Designing a minibinder against Cmr5

A protein surface that mixes hydrophobic side chains with charges of both signs poses a double problem: a partner must fit the nonpolar parts while accommodating groups that are otherwise content in water. The site here, on the bacterial CRISPR type III-B/RAMP module-associated protein Cmr5, was such a surface, and mostly helical.

Target sequence: MNKIKTLNQERASFVLSKIEEVKTKGKKYQEKFKTNAKRLSSLIISNGLLPTLAFLKSSSDRKPVYDVLDEWLKNKRFCQNDALAELLNSDAVKLRLVTMEALEFANWLKRIVEVEMEK

Starting binder, 78 residues: DDDDDEEYLKGFSPKVKKFYRVLMDMMGGQDAIDFLADQLRKHPNNPKAKKWKKVLVALLKRAYGKDWKKYYEELMRQ

This is the structural model for those sequences.
Amino acid sequence: MNKIKTLNQERASFVLSKIEEVKTKGKKYQEKFKTNAKRLSSLIISNGLLPTLAFLKSSSDRKPVYDVLDEWLKNKRFCQNDALAELLNSDAVKLRLVTMEALEFANWLKRIVEVEMEK
Amino acid sequence: DDDDDEEYLKGFSPKVKKFYRVLMDMMGGQDAIDFLADQLRKHPNNPKAKKWKKVLVALLKRAYGKDWKKYYEELMRQ
């Protein structure tokens, strides 16, 4: 073994793992997760990362997608704490860099959800 | 399919073909090979392991032709 994984390999692995966890939940949980996960990228593009994080965190139906993104950002050391709280207090450079990563992650989440949770 | 890879995807369901194309589009052939090998080694009993193996074999046939089995065995040994 002994190979350094690319960030895309890590994003794909993390997303697959989280979707397997979601599949152990009830049908309504899965439907809400799927709907919100597929919209994550467009929400970030349209409204920016901070409003998107606030929107996701504000509803129990959307919170699972917030938690998945939040965990990813912590695991990769983009954030050390709750993403919304930390990024509200960060400078513009950090917010821009984390937004770029959130978009890459959101694209992976959408594509894997479409393959694994539809049809 | 949309490209030259269709010969390696013969007999695959639309869903499995879609998974192949997502991996190729988002990370590329060699990275997809390494990724799937890692998934299979770490999660051999996952219900999706058969799909992962089909796609990995397709990628290896594309990359290495007749030698694909040798590379598959080496990847699983890591």
């Amino acid at each position: 073994m002994n190979k350094i994984k690319t960030l895309n390999q890590e994003r794909a692995s993390f997303v697959l793992s989280k979707i397997e966890e979601v599949k152990t939940k009830g049908k309504k949980y899965q439907e809400k997760f799927k709907t919100n996960a597929k919209r994550l990228s467009s929400l970030i593009i349209s409204n920016g990362l901070l409003p998107t994080l606030a929107f996701l965190k504000s509803s129990s139906d959307r919170k699972p997608v917030y938690d998945v993104l939040d965990e990813w950002l912590k695991n990769k050391r983009f954030c050390q704490n709750d993403a919304l709280a930390e990024l509200l207090n960060s400078d513009a450079v950090k917010l821009r860099l984390v937004t770029m990563e959130a978009l890459e992650f959101a694209n992976w989440l959408k594509r894997i959800v479409e393959v694994e949770m539809e049809k | 399919d949309d490209d030259d890879d269709e010969e390696y995807l013969k007999g695959f369901s639309p869903k499995v073909k879609k998974f192949y194309r997502v991996l190729m589009d988002m990370m590329g052939g060699q990275d997809a090979i390494d990724f799937l090998a890692d998934q299979l080694r770490k999660h051999p009993n996952n219900p999706k392991a058969k799909k992962w193996k089909k796609v990995l074999v397709a990628l290896l046939k594309r990359a290495y032709g007749k030698d694909w089995k040798k590379y598959y065995e080496e990847l699983m040994r890591q």

All structures and binding changes described here were predicted by computation, not observed in experiments.

At the start, binder helix 2 laid F19, V22, L23, M26 and M27 across a target patch that included W108, R111 and V115. From helix 3, F35 rested against target Q9, A12, S13 and L16. Binder D25, D38 and K51 formed salt bridges with target R111, K5 and E116, respectively. Each round mutated the running best and was compared with it.

Round 1, V22A+D31S+D38N, ranked far worse than the starting design. Binder V22 had leaned on target R111, D31 had made a backbone hydrogen bond with target Q9, and D38 had paired with target K5. The variant could not be placed reliably. Less packing and a lost charge pair were both plausible causes.

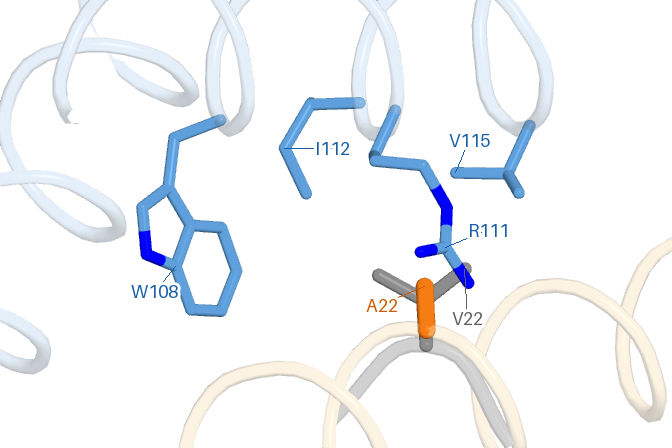
V22A beside target W108, R111, I112 and V115, with the old side chain gray, the new one orange and target residues blue. Here and below, any dashes link polar atoms that lie close in one sampled model; the text goes by what most predictions agree on, which may be fewer bonds.

In round 2, K18G+M26F+D34Y was predicted to bind far more weakly. Binder K18 had lain against target E114 and V115, and M26 against N107, W108 and R111, while D34 only grazed target Q9. No trustworthy complex emerged. A rigid ring may not have fitted where methionine could bend, and glycine may have loosened helix 2.

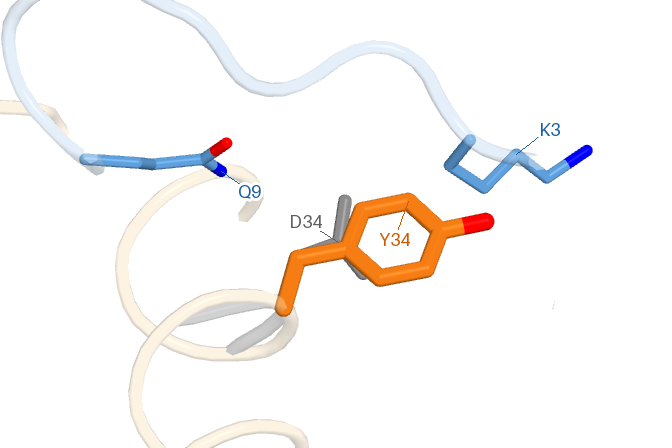
D34Y near target K3 and Q9, with the variant overlaid on the earlier pose.

Predicted affinity was also far lower for D25E+M26D+M27I in round 3. These helix 2 mutations lengthened the acid paired with target R111 and replaced both methionines covering target W108. The binding geometry became uncertain. Putting a carboxylate against tryptophan seemed costly, although its effect was not isolated.

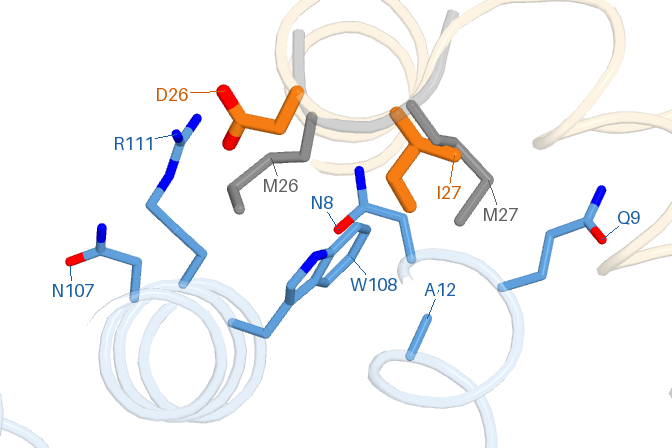
M26D+M27I overlaid on the earlier pose, among target residues including N8, Q9, W108 and R111.

Round 4 tried K48Q, which ranked better and became the running best. On binder helix 4, K48 had formed a salt bridge with target E116, but also sat close to the positive target K23. Glutamine only brushed target E20 and E116. Relief from repulsion apparently outweighed the loss of the bridge.

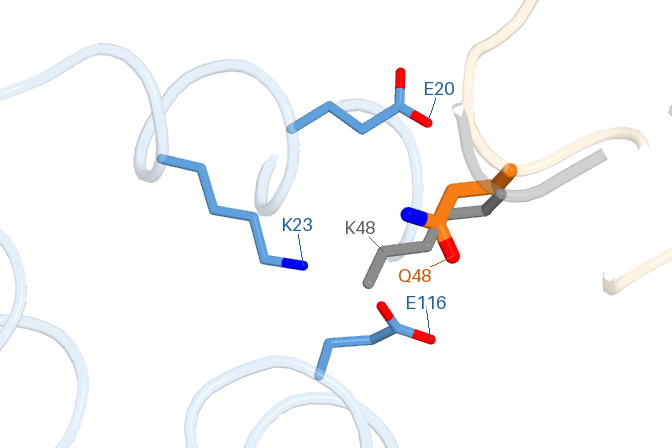
K48Q with target E20, K23 and E116.

Round 5, F19D+V22A+M26K+D34N, ranked far worse than the K48Q design. Charges replaced two binder side chains that had covered target V115 and W108, and position 22 shrank. Binder D34, which in the running best paired with target K3, was neutralized. No dependable pose remained, probably because so much of the nonpolar face of helix 2 was gone.

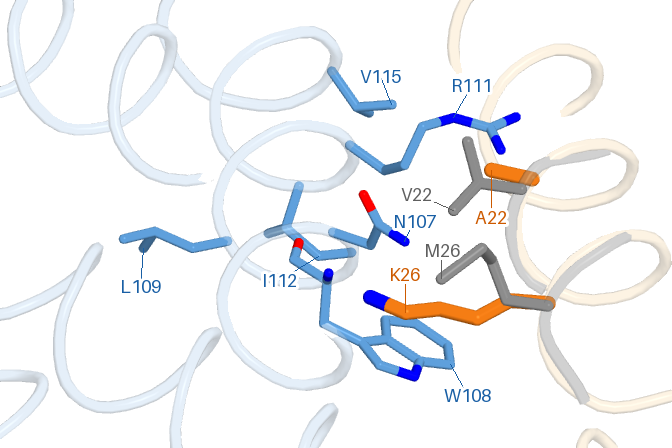
M26K+V22A superimposed on the earlier pose, near target N107, W108, R111 and V115.

E6D, in round 6, left predicted affinity about the same and was not kept. Neither acid made a lasting contact with the target from this helix 1 position, and shortening the side chain preserved its charge.

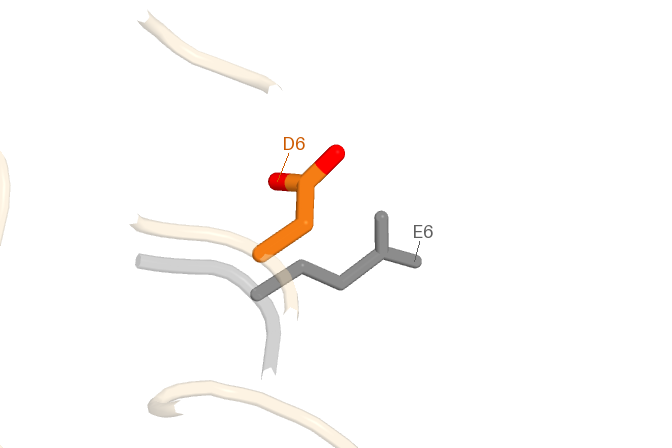
E6D, with no target residue near enough to show.

In round 7, D3E ranked about level with the running best and was set aside. This helix 1 residue had no stable target contact in either form. Elsewhere, binder K15 traded a hydrogen bond to the backbone of target E118 for packing against E116, with no evident net effect.

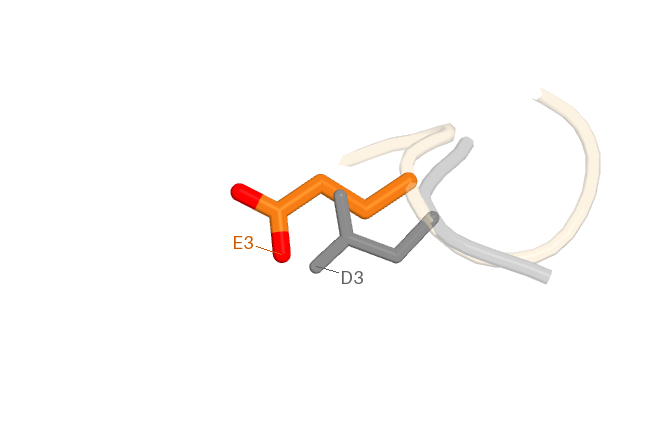
D3E, with no target residue within drawing range.

Round 8 combined F19Y+D34M+K51I and was predicted to bind far more weakly. Binder Y19 still touched target V115 and added a hydrogen bond to E116, but the salt bridges from binder D34 to target K3 and from K51 to E116 disappeared. Other contacts shifted too, with binder K15 letting go of target E118. The new hydrogen bond seemed a poor exchange for the charge pairs.

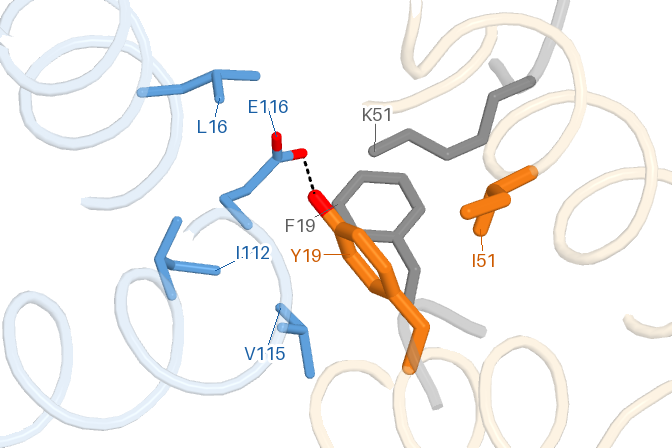
F19Y+K51I with target L16, I112, V115 and E116.

With V22D alone, round 9 gave far lower predicted affinity. Valine had rested on target R111, and although an aspartate might be expected to pair with arginine, the variant found no convincing pose. Arginine also offers a hydrocarbon stem and a flat face for packing. Position 22 probably used that surface, in a spot too sheltered from water for a short acid.

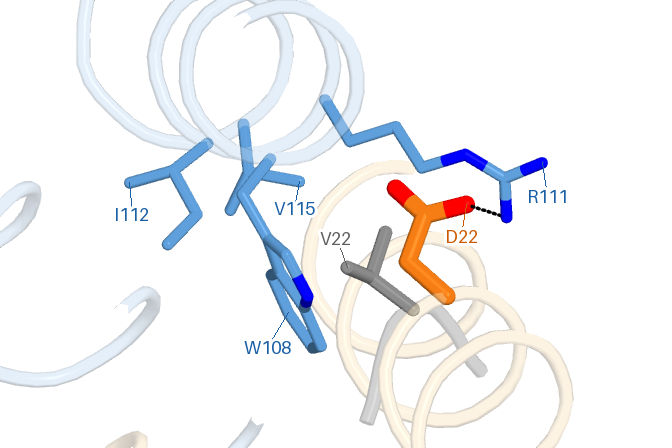
V22D next to target W108, R111, I112 and V115.

Round 10, K18R+F19L+N46A, ranked worse. Binder L19 retained contact with target V115, but R18 scarcely reached it. In a binder loop, alanine gave up the hydrogen bond from N46 to target E20, and binder Q48 picked one up instead. Since that bond was replaced, thinner packing around target V115 was a reasonable suspect.

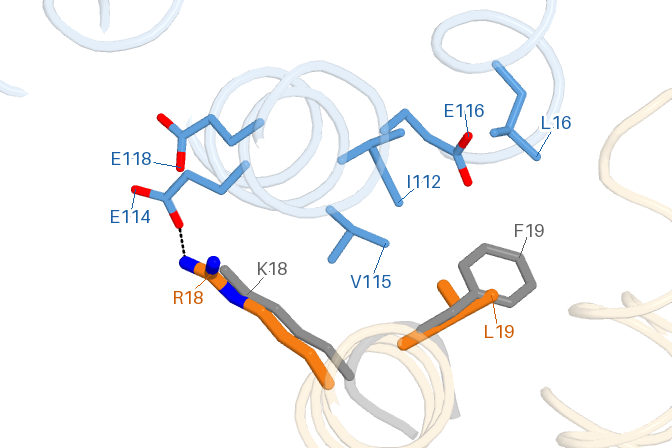
K18R+F19L near target L16, I112, E114 and V115.

Q48H, in round 11, was predicted to bind more weakly. Where glutamine had made only glancing contact, histidine hydrogen-bonded to target E20 and K23, while binder N46 lost its bond to E20. The new bonds may not have repaid the cost of displacing that interaction and stripping water from charged groups.

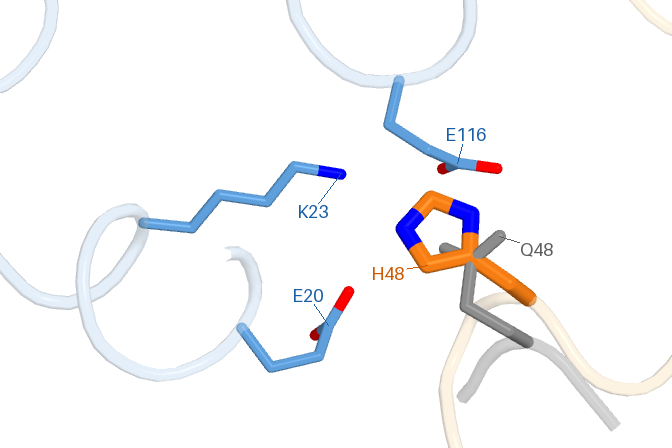
Q48H with target E20, K23 and E116.

Round 12 brought D25Y+F35Y+K42R+W52Y and ranked far worse. The binder lost the acid facing target R111, added a hydroxyl to the ring lying on target A12 and L16, and kept a positive charge at the position near target K5. Binder W52 had only skimmed target E20. With no credible complex to inspect, the first two mutations seemed the likelier causes.

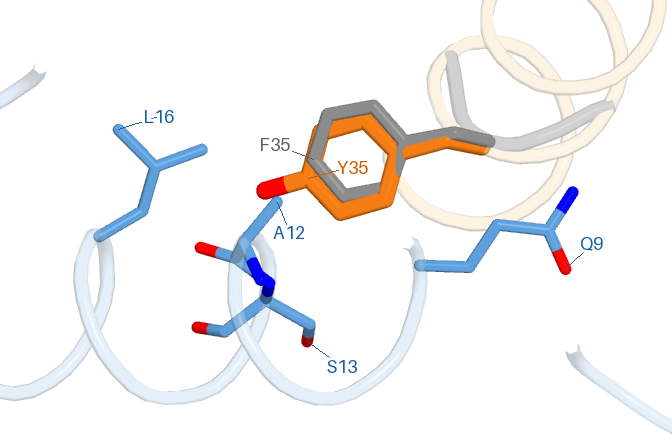
F35Y placed on the earlier pose, beside target Q9, A12, S13 and L16.

For D25S+F35M+N46F in round 13, predicted affinity was far lower. Binder M35 reached the same target residues as phenylalanine, and some packing appeared elsewhere. However, S25 lost the salt bridge to target R111, and F46 lay against target E20 without hydrogen bonding. Extra packing apparently could not replace those polar partners, though methionine may also have filled the ring's place less well.

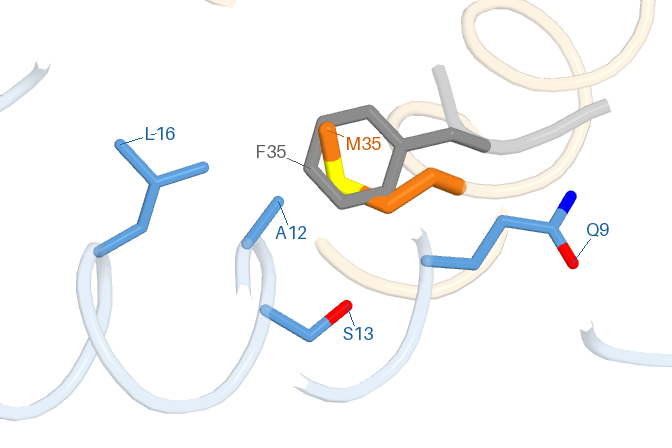
F35M against target Q9, A12, S13 and L16.

Round 14, D1S+D2N+Y71K, was predicted to bind more tightly and was carried forward with K48Q. None of these positions, at the binder's N terminus and on helix 5, held a target contact before or after. Binder V22 gained packing against target V115, but the contacts did not clearly explain the result. The binder's more positive net charge might have contributed.

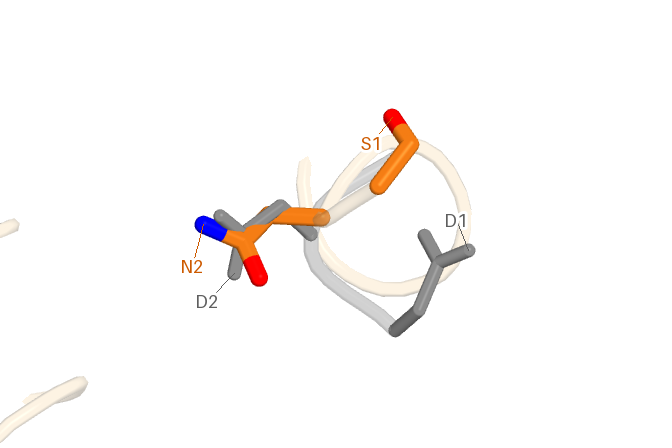
D1S+D2N, with the old binder overlaid on the new pose and no target residue close enough to draw.

In round 15, K51Y ranked far worse than this new running best. The salt bridge from binder helix 4 to target E116 vanished, tyrosine found no lasting partner, and the binder adopted a different pose. This suggested that the charge pair helped set the binder's orientation.

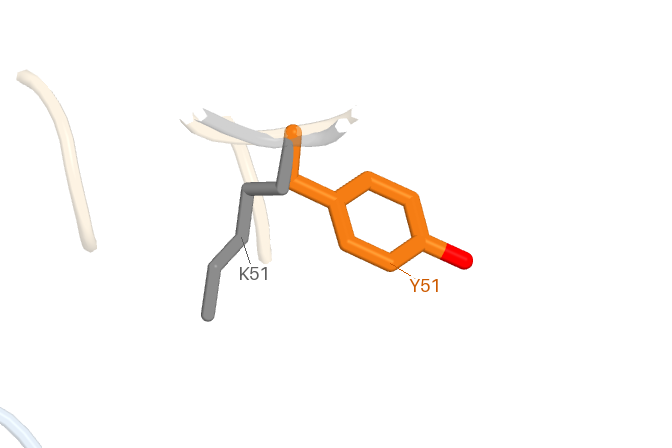
K51Y, with the old binder superimposed on the new pose and no target residue in range.

Round 16, F12L+V22T+D31Q, lowered predicted affinity. Binder loop position 12 stayed out of contact. T22 still met target R111 and V115, but brought a hydroxyl to a nonpolar position. Binder Q31 hydrogen-bonded to target T6 in place of Q9, and F35 also lost touch with Q9. Either the added polarity or this rearrangement could have been responsible.

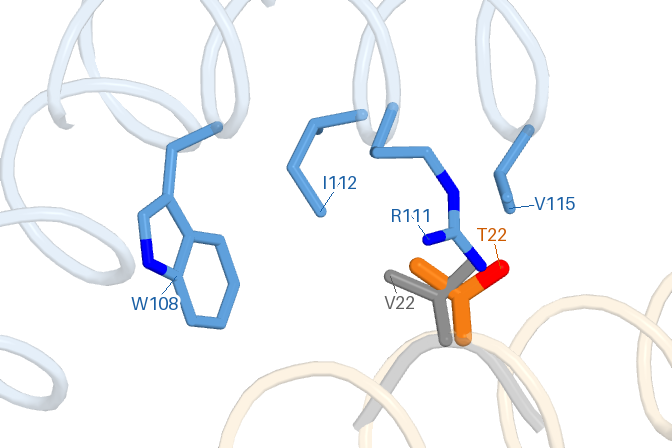
V22T among target W108, R111, I112 and V115.

D3E+L9V+V16A+K42N ranked better in round 17 and became the running best. The first three positions made no persistent target contact, and D3E alone had earlier been neutral. K42N removed a positive charge on helix 3 near target K5. Meanwhile, binder F19 gained contact with target I112, and V22 lost it with V115. Reduced repulsion was a plausible explanation, but the smaller residues at binder positions 9 and 16 could also have adjusted the fit.

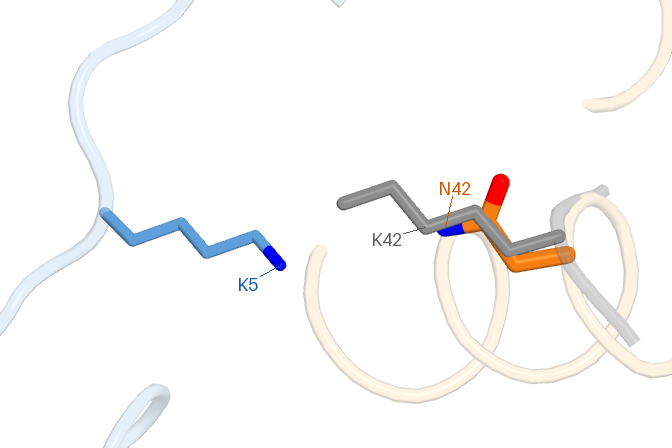
K42N beside target K5.

Round 18, K15R+M27F+F35L+R41K, was predicted to bind far more weakly. Binder K15 had bonded to the backbone of target E118, M27 had nestled against target N8, Q9 and W108, and F35 had covered target A12 and L16. Binder R41 had no regular partner. The variant had no well-defined placement despite keeping its charges and hydrophobic character, which suggested that side-chain shape mattered too.

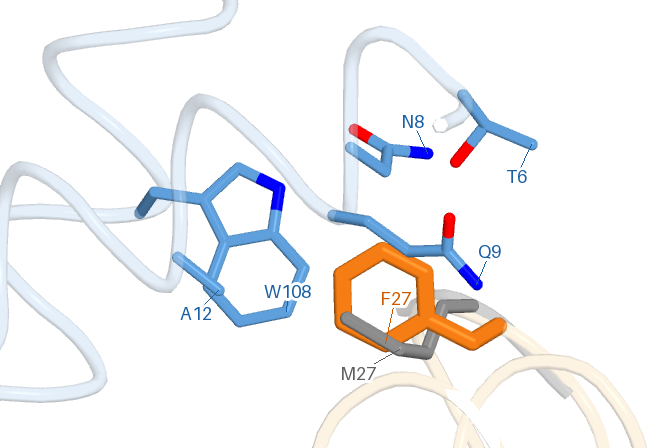
M27F overlaid on the earlier pose, near target N8, Q9, A12 and W108.

The best design overall came from round 17. It carried D1S+D2N+D3E+L9V+V16A+K42N+K48Q+Y71K, ranked far better than the start and had a confidently predicted interface.

Final sequence: SNEDDEEYVKGFSPKAKKFYRVLMDMMGGQDAIDFLADQLRNHPNNPQAKKWKKVLVALLKRAYGKDWKKKYEELMRQ

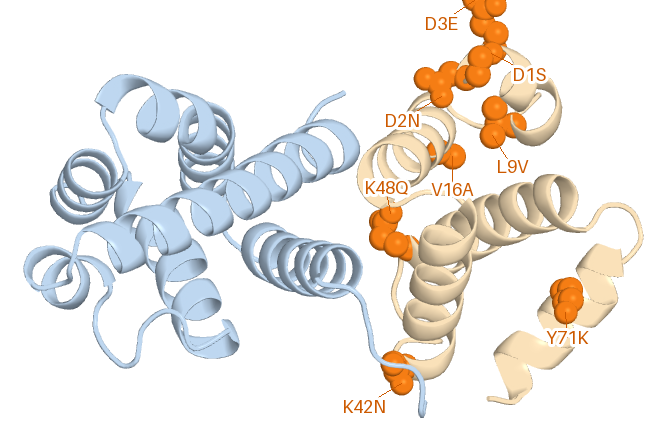
The whole final complex, with the target pale blue, the binder pale orange and side chains that differ from the start as orange spheres.

The predictions favored a binder that kept its hydrophobic center: F19 against target L16, I112 and V115, a nonpolar V22 against target R111, L23 and the flexible M26 and M27 around target W108, and F35 over target A12 and L16. Variants that charged or reshaped this center ranked worse, although only V22D was tested alone.

Around it, they favored complementary charges, with binder acids at 25, 34 and 38 facing target R111, K3 and K5, and, with the most direct evidence, K51 facing target E116. Binder K15, D31 and Q39 supplied hydrogen bonds to target E118, Q9 and S13. Neutral amides at binder positions 48 and, less certainly, 42 were preferred to lysines near target K23 and K5. By these predictions, the things to avoid were like charges at the rim, charges in the hydrophobic center, and trading a salt bridge free of nearby repulsion for extra bulk.